User: How does this starting antibody Fv sit on its target, an SSI family serine proteinase inhibitor from Actinomycetes?

Target: MIGVLLLALLSGSQSETEAGSYDLSITTEAGLEKRATLTCRPTGGMHPEARAACRQLVKARGDIAAIPPADGVCTTEYAPVTLRAFGLWNGTEKEFEGIFSNQCVANRQTGGHVFNF

Starting design: VH: EVQLVESGAEVKKPGASVKVSCKASGYTFTSSLITWVRQAPGQGLEWMGWIVDGKGFTNYAQRLQGRVTMTTDTSTSTAYMELRSLRSDDTAVYYCARRPVYSSSDIGTRKYPWGQGTLVTVSS VL: DIQMTQSPSSLSASVGDRVTITCRASQSVSSALNWYQQKPGKAPKLLISAARYLRSGVPSRFSGSGSGTDFTLTISSLQPDDFATYYCQQYLAAPRTFGQGTKLEIK

The predicted pose of the binder on its target:
Amino acid sequence: MIGVLLLALLSGSQSETEAGSYDLSITTEAGLEKRATLTCRPTGGMHPEARAACRQLVKARGDIAAIPPADGVCTTEYAPVTLRAFGLWNGTEKEFEGIFSNQCVANRQTGGHVFNF
Amino acid sequence: EVQLVESGAEVKKPGASVKVSCKASGYTFTSSLITWVRQAPGQGLEWMGWIVDGKGFTNYAQRLQGRVTMTTDTSTSTAYMELRSLRSDDTAVYYCARRPVYSSSDIGTRKYPWGQGTLVTVSS
Amino acid sequence: DIQMTQSPSSLSASVGDRVTITCRASQSVSSALNWYQQKPGKAPKLLISAARYLRSGVPSRFSGSGSGTDFTLTISSLQPDDFATYYCQQYLAAPRTFGQGTKLEIK
Repeated sequence: MIGVLLLALLSGSQSETEAGSYDLSITTEAGLEKRATLTCRPTGGMHPEARAACRQLVKARGDIAAIPPADGVCTTEYAPVTLRAFGLWNGTEKEFEGIFSNQCVANRQTGGHVFNF
Repeated sequence: EVQLVESGAEVKKPGASVKVSCKASGYTFTSSLITWVRQAPGQGLEWMGWIVDGKGFTNYAQRLQGRVTMTTDTSTSTAYMELRSLRSDDTAVYYCARRPVYSSSDIGTRKYPWGQGTLVTVSS
Repeated sequence: DIQMTQSPSSLSASVGDRVTITCRASQSVSSALNWYQQKPGKAPKLLISAARYLRSGVPSRFSGSGSGTDFTLTISSLQPDDFATYYCQQYLAAPRTFGQGTKLEIK
């Protein structure tokens, strides 16, 4: 009988649910570009690792710069890349940009999943 | 509030070198990307290159490659741009600009400070 | 290098006019485009990033649009404070080239 009470409780928790979407790019120094799209809650987009990427993003409250670096070793090869993301997280427009000495470093520093495409 | 203060105006002869400094003040920030842009009198803006603060790698405009060196001193939060083999067409105001190497934010909310500009005049 | 071409090079307009400045890239820069305003003797001021996003503190009469190769800066109702030179800059690839500038003068 108490459906109104359940809706009220769910309304409170729903306002804090982490969800969003990002358009992602990896660009070389010459301007060659790889793109992916990512949605979280529900998980989707044109992204080969959407589930793992979304787990990291949800934990970081959509803040790509707050995702902990992945473990691992990268070569010292100098082939700089720029990572970019533009999207919505909890209804707020977000931007990310990062410049790294090579793609391995870029991927590791951003958690190993969001920009692994 | 982060501010960038550049060194004073310089007058140089052709063939000399100039080294412009760009000192950051304000609260501590993470690794910085320092960009140098110049503007000849009455002309537009020209991107010269950038350096990552600390152990930074650099990226220079091709037409300046071989004549420009950018460095940083992390302990004093100061960036340097040295231009060698000066020519009269290097006469310009030289600006530094700073942003984080990487960041997430609400779109449009970060401010990326510029220095006040350093006039370098190259004349015989 | 990606060349950025602005049009027009200069423009005279009256207070209250709608002003449009265009910027064309020699190849696609996606949405990686900045618009700057520069007043004489001052450093450039970033107005718009990612083609359309207004920076904090910039008046809402400024707007940007476009993607790929064609971009537009619009001032919906020109004010005396808007008389300046405007530059686009692509930041997709190094060198992060600027357009040649558009000088906006008040009639």

Reply: All structures and outcomes here are predictions, with no experiment behind them. H: and L: mark the antibody's heavy and light chains, target residues have no prefix, and numbering runs sequentially along each chain.

CDR-H3 lies along a target strand, with H:V101, H:S103, H:S105 and H:I107 pairing backbone to backbone with I99, E97, E95 and E93. H:L33, H:W50 and H:F57 gather around I99. Salt bridges join H:R99 to E97, H:D106 to K94 and L:R55 to E95, while the light chain also covers T27, R84 and F86. Each trial modifies the best design so far, called the template.

User: What does H:S105P + L:S30A do?

Reply: It scores far below the starting design, which remains the template. H:S105 pairs with the E95 backbone and L:S30 hydrogen-bonds to E33 and R35, but the variant cannot be placed reliably on the target. Proline lacks the backbone NH used in strand pairing and alanine lacks a hydroxyl, so either replacement could be responsible.

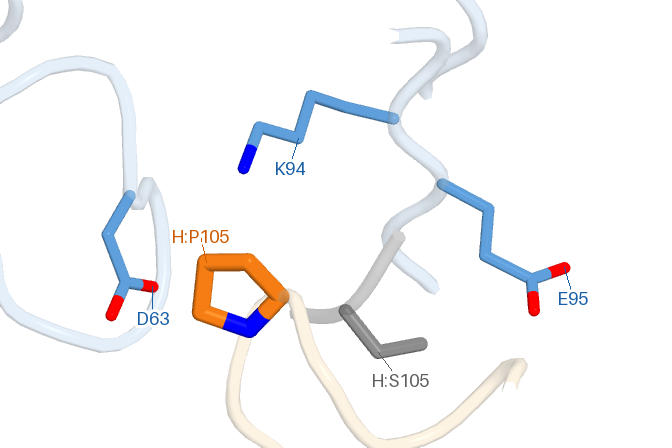
H:S105P near D63, K94 and E95, with the variant overlaid on the earlier pose, the old side chain gray, the new one orange and target residues blue. Here and below, any dashes link polar atoms that lie close in one sampled model; a bond that most other predictions lack is treated as absent in the text.

User: How about L:A94L?

Reply: This is predicted to bind better and becomes the template. Alanine in this CDR-L3 position only grazes E29, in a target loop. Leucine rests against E29 and gains a hydrogen bond between their backbones. That closer fit seems to outweigh the contacts lost between H:T58 and Y78 and between H:I107 and K94.

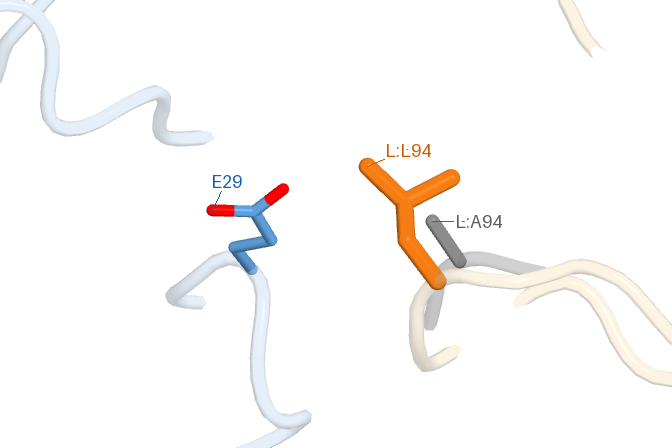
L:A94L beside target E29.

User: What happens with H:Y102Q?

Reply: It scores about level with the template and is not kept. The CDR-H3 tyrosine lies against A65, F96 and F100. Glutamine gives up A65 but still reaches both phenylalanines, and H:T58 regains its hydrogen bond to Y78. An aromatic ring appears dispensable here.

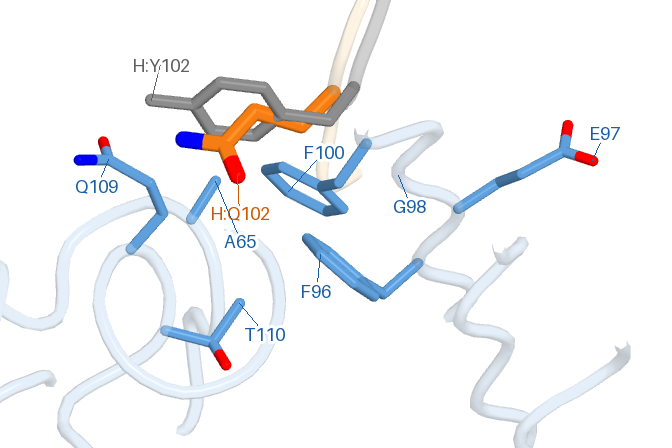
H:Y102Q among target residues including A65, F96 and F100.

User: And L:Y53R + L:L94V?

Reply: The pair is expected to be a weaker binder, so the template stands. In CDR-L2, L:Y53 leans on F86, whereas arginine forms a salt bridge with E93. L:V94 keeps both kinds of contact with E29, and H:S105 gains a hydrogen bond to E95. Uncovering the F86 ring is a plausible cost, but the trial does not separate the replacements.

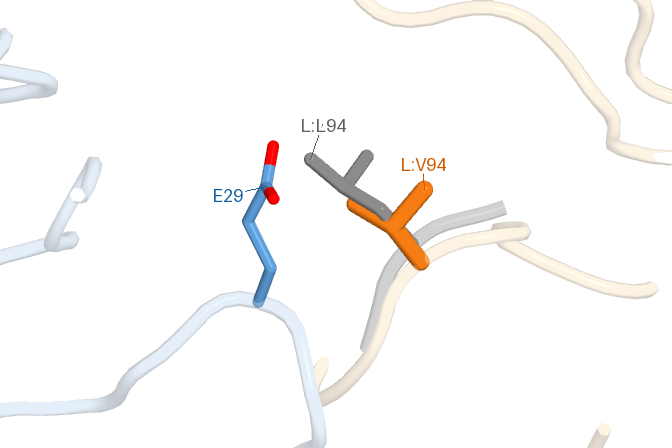
L:L94V next to target E29.

User: How does H:N59I + L:L92D fare?

Reply: It is predicted to bind far worse and is dropped. In CDR-H2, isoleucine trades the asparagine's hydrogen bond to E29 for contact with P80. In CDR-L3, leucine's fit against T27 and G31 gives way to an aspartate near the likewise negative E33. Backbone hydrogen bonds from H:G108 to E95 and L:L94 to E29 also disappear. Repulsion and a looser hold on E29 may both contribute.

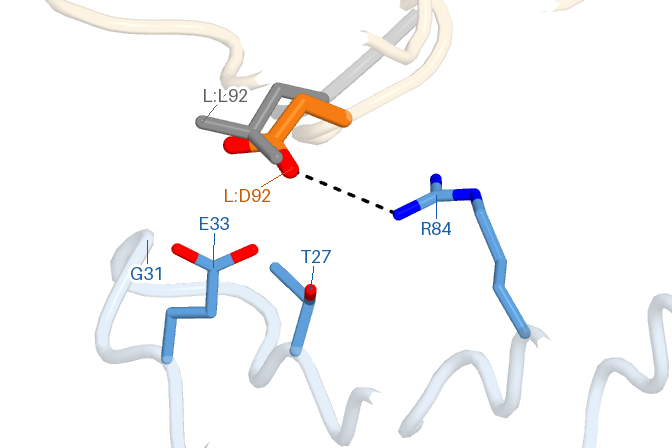
L:L92D with target T27, G31, E33 and R84.

User: What about H:T109Y?

Reply: Predicted binding is essentially unchanged, and the template keeps threonine. Both residues only brush E95 from this CDR-H3 position, so the added ring apparently finds little to engage.

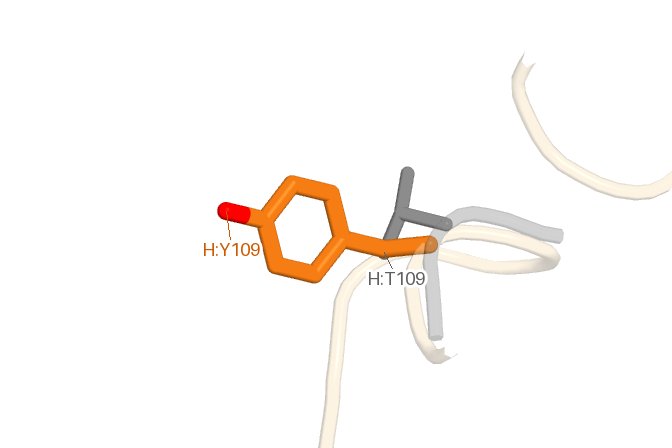
H:T109Y, with no target residue near enough to draw.

User: What comes of H:Y102G?

Reply: It scores far below the template and is set aside. Glycine makes a backbone hydrogen bond with E97, but the tyrosine's contacts with A65, F96 and F100 vanish. Its neighbours H:V101 and H:S103 also lose their pairing with I99 and E97. Since glutamine is tolerated, the position probably needs a side chain that covers this patch and restrains the loop.

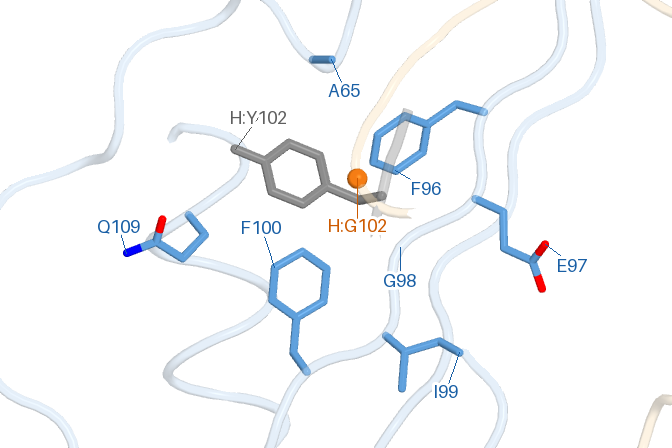
H:Y102G facing target residues including F96, E97, I99 and F100.

User: How does L:L92F compare?

Reply: A weaker binder is expected, so leucine stays. Phenylalanine keeps T27 and G31 and extends to E33, while H:I107 exchanges contact with F86 for K94. The contacts do not clearly explain the decline, though a rigid ring may fit this spot less comfortably.

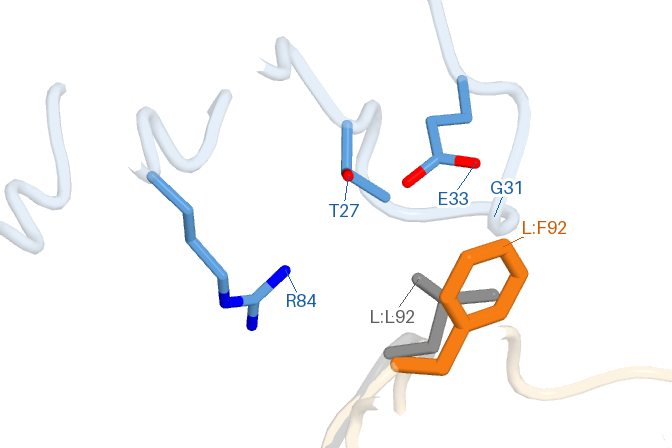
L:L92F near target T27, G31, E33 and R84.

User: What does H:Y102Q + L:A32F give?

Reply: It scores above the template, and both replacements are carried forward. In CDR-L1, alanine has no consistent partner, whereas phenylalanine settles against R84 and F86. An aromatic ring suits both arginine's flat face and another ring.

Where H:Y102 touches A65, F96 and F100, glutamine touches G98 and F100 and hydrogen-bonds to the backbones of E97 and I99. H:F57 gains contact with F100, and H:V101 loses its pairing with I99. Because H:Y102Q alone is neutral on the same template, L:A32F probably supplies the gain, although the two may cooperate.

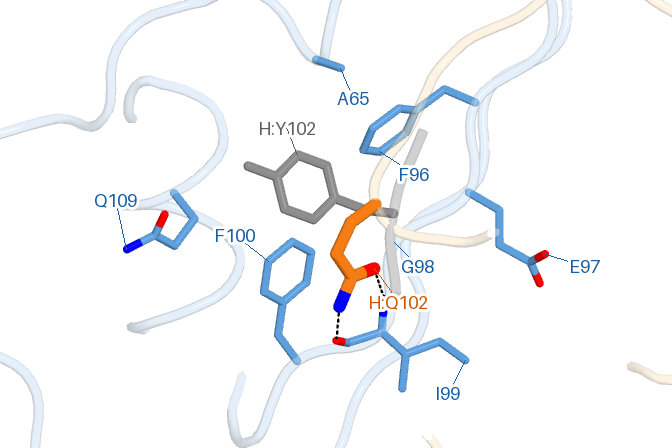
H:Y102Q alongside target residues including E97, G98, I99 and F100.

User: And L:L92W?

Reply: It is predicted to bind much worse and is not adopted. Tryptophan retains leucine's contacts with T27 and G31, reaches E33 and hydrogen-bonds to the G31 backbone. Meanwhile H:Q102 leaves E97 and G98 for F96, and H:V101 swaps its close fit against I99 for backbone pairing. As with phenylalanine, extra contact brings no benefit, which suggests that bulk here disturbs how the antibody sits.

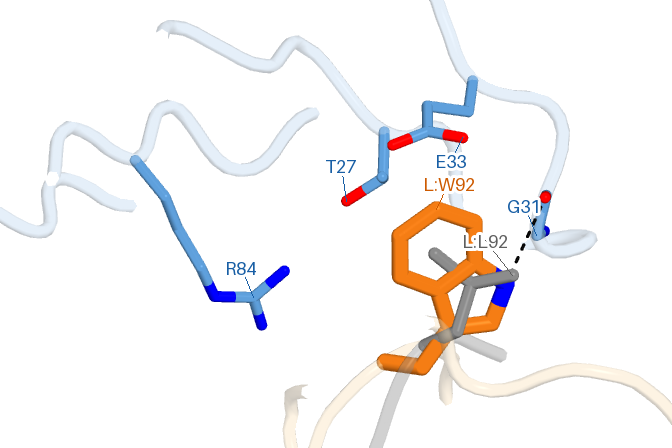
L:L92W beside target T27, G31, E33 and R84.

User: What is the effect of L:F32D?

Reply: The variant is expected to be a far weaker binder, and phenylalanine remains. Aspartate forms a salt bridge with R84, but surrenders the ring's contacts with R84 and F86 and puts negative charge near E33. CDR-H3 contacts rearrange as in the previous trial. The salt bridge seems a poor substitute for covering this surface.

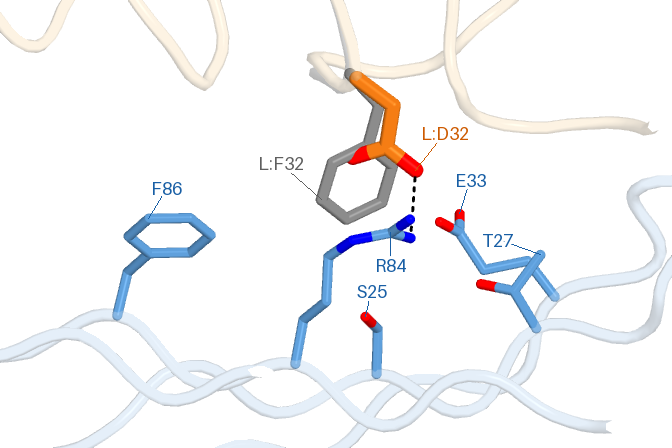
L:F32D with target S25, T27, E33, R84 and F86.

User: How about L:R55E?

Reply: This scores below the template, which keeps its CDR-L2 arginine. The salt bridge with E95 turns into two neighbouring negative charges, and that switch from attraction to repulsion is the likely cause.

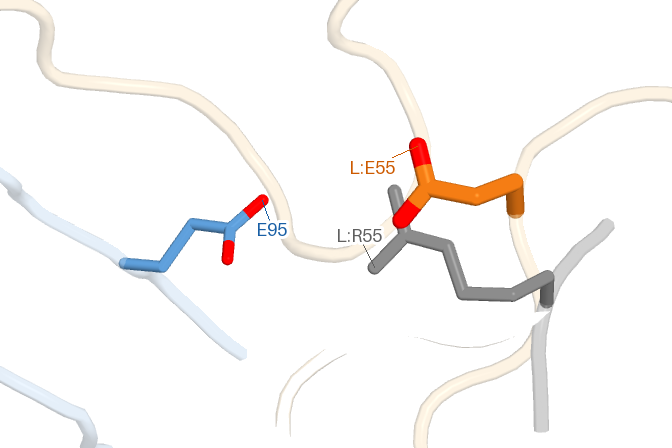
L:R55E opposite target E95.

User: What does H:G108D do?

Reply: It is predicted to bind far worse, so glycine is retained. Glycine only skims E95 in this template, and aspartate finds no lasting partner. Further along CDR-H3, H:V101 loses contact with I99, and H:Q102 with E97 and G98. The loop may need glycine's flexibility, or it may not tolerate a carboxylate near this acidic strand.

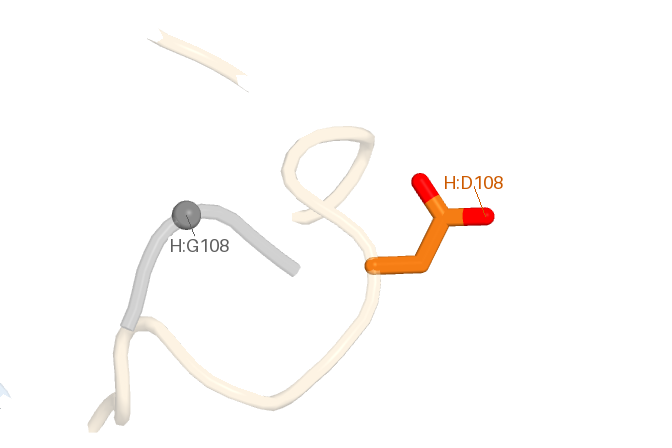
H:G108D, with the old binder overlaid on the new pose and no target residue within drawing range.

User: What happens with L:L92E?

Reply: It scores far below the template and is discarded. The antibody shifts on the target, and in place of leucine's contacts with T27 and G31, glutamate makes a salt bridge and a backbone hydrogen bond with K94. The same CDR-H3 contacts are lost as with H:G108D. Like the aspartate variant, this suggests that the original site near E33 disfavors an acid.

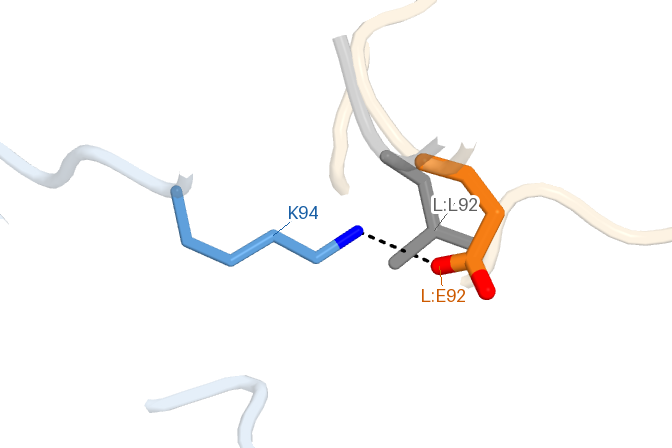
L:L92E and target K94, with the old binder overlaid on the new pose.

User: And H:L33P + H:Y112E?

Reply: A much weaker binder is expected, and neither replacement is kept. Proline in CDR-H1 still touches I99, as leucine does. In CDR-H3, the tyrosine's faint contact with E95 disappears with glutamate. H:R99 gains a salt bridge with E95 and L:Y53 reaches E93, but L:F32 loses F86. Altered loop shape or added negative charge could be at fault, and neither replacement can be singled out.

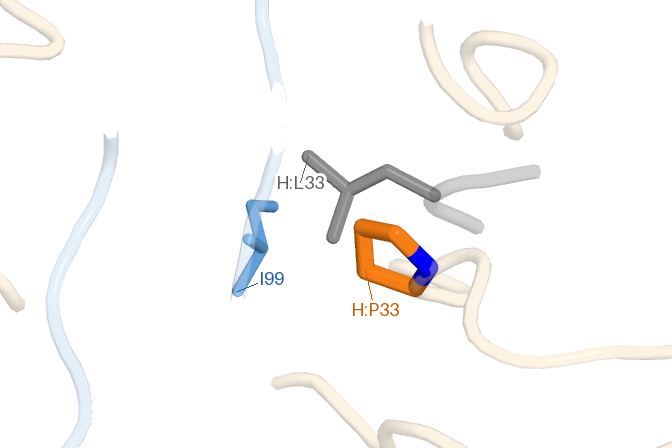
H:L33P next to target I99.

User: How does H:K55L fare?

Reply: It is predicted to bind better and becomes the template. Neither lysine nor leucine at this CDR-H2 position touches the target consistently, so the contacts do not explain the gain.

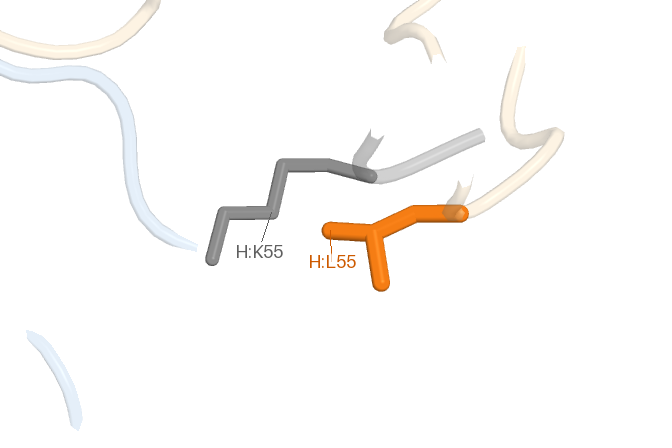
H:K55L, with no target residue close enough to show.

User: Which design is best overall?

Reply: The design carrying H:K55L + H:Y102Q + L:A32F + L:A94L scores far above the start, and its interface is predicted with confidence.

Final design: VH: EVQLVESGAEVKKPGASVKVSCKASGYTFTSSLITWVRQAPGQGLEWMGWIVDGLGFTNYAQRLQGRVTMTTDTSTSTAYMELRSLRSDDTAVYYCARRPVQSSSDIGTRKYPWGQGTLVTVSS VL: DIQMTQSPSSLSASVGDRVTITCRASQSVSSFLNWYQQKPGKAPKLLISAARYLRSGVPSRFSGSGSGTDFTLTISSLQPDDFATYYCQQYLALPRTFGQGTKLEIK

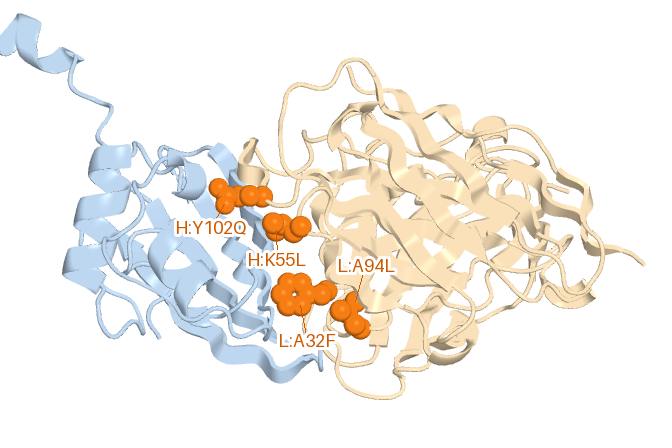
The whole final complex, with the target pale blue, the binder pale orange and side chains that differ from the start as orange spheres.

User: What does this target want from a binder?

Reply: The predictions favor a CDR-H3 that pairs with the strand from E93 to I99 through H:V101, H:S103, H:S105 and H:I107, with glutamine or tyrosine at H:102 and glycine at H:108. The best design also keeps H:L33 and H:W50 against I99, and complementary charges at H:R99, H:D106 and L:R55.

On the light chain, they favor an aromatic ring at L:32 over R84 and F86, probably helped by L:Y53. Leucine suits L:94, against E29, and L:92, against T27 and G31.

They disfavor large rings at L:92, glycine at H:102, and acids at L:32, L:55, L:92 or H:108, which lie near E33 or E95. Prolines at H:33 and H:105 are also suspect, though each appears only alongside another replacement.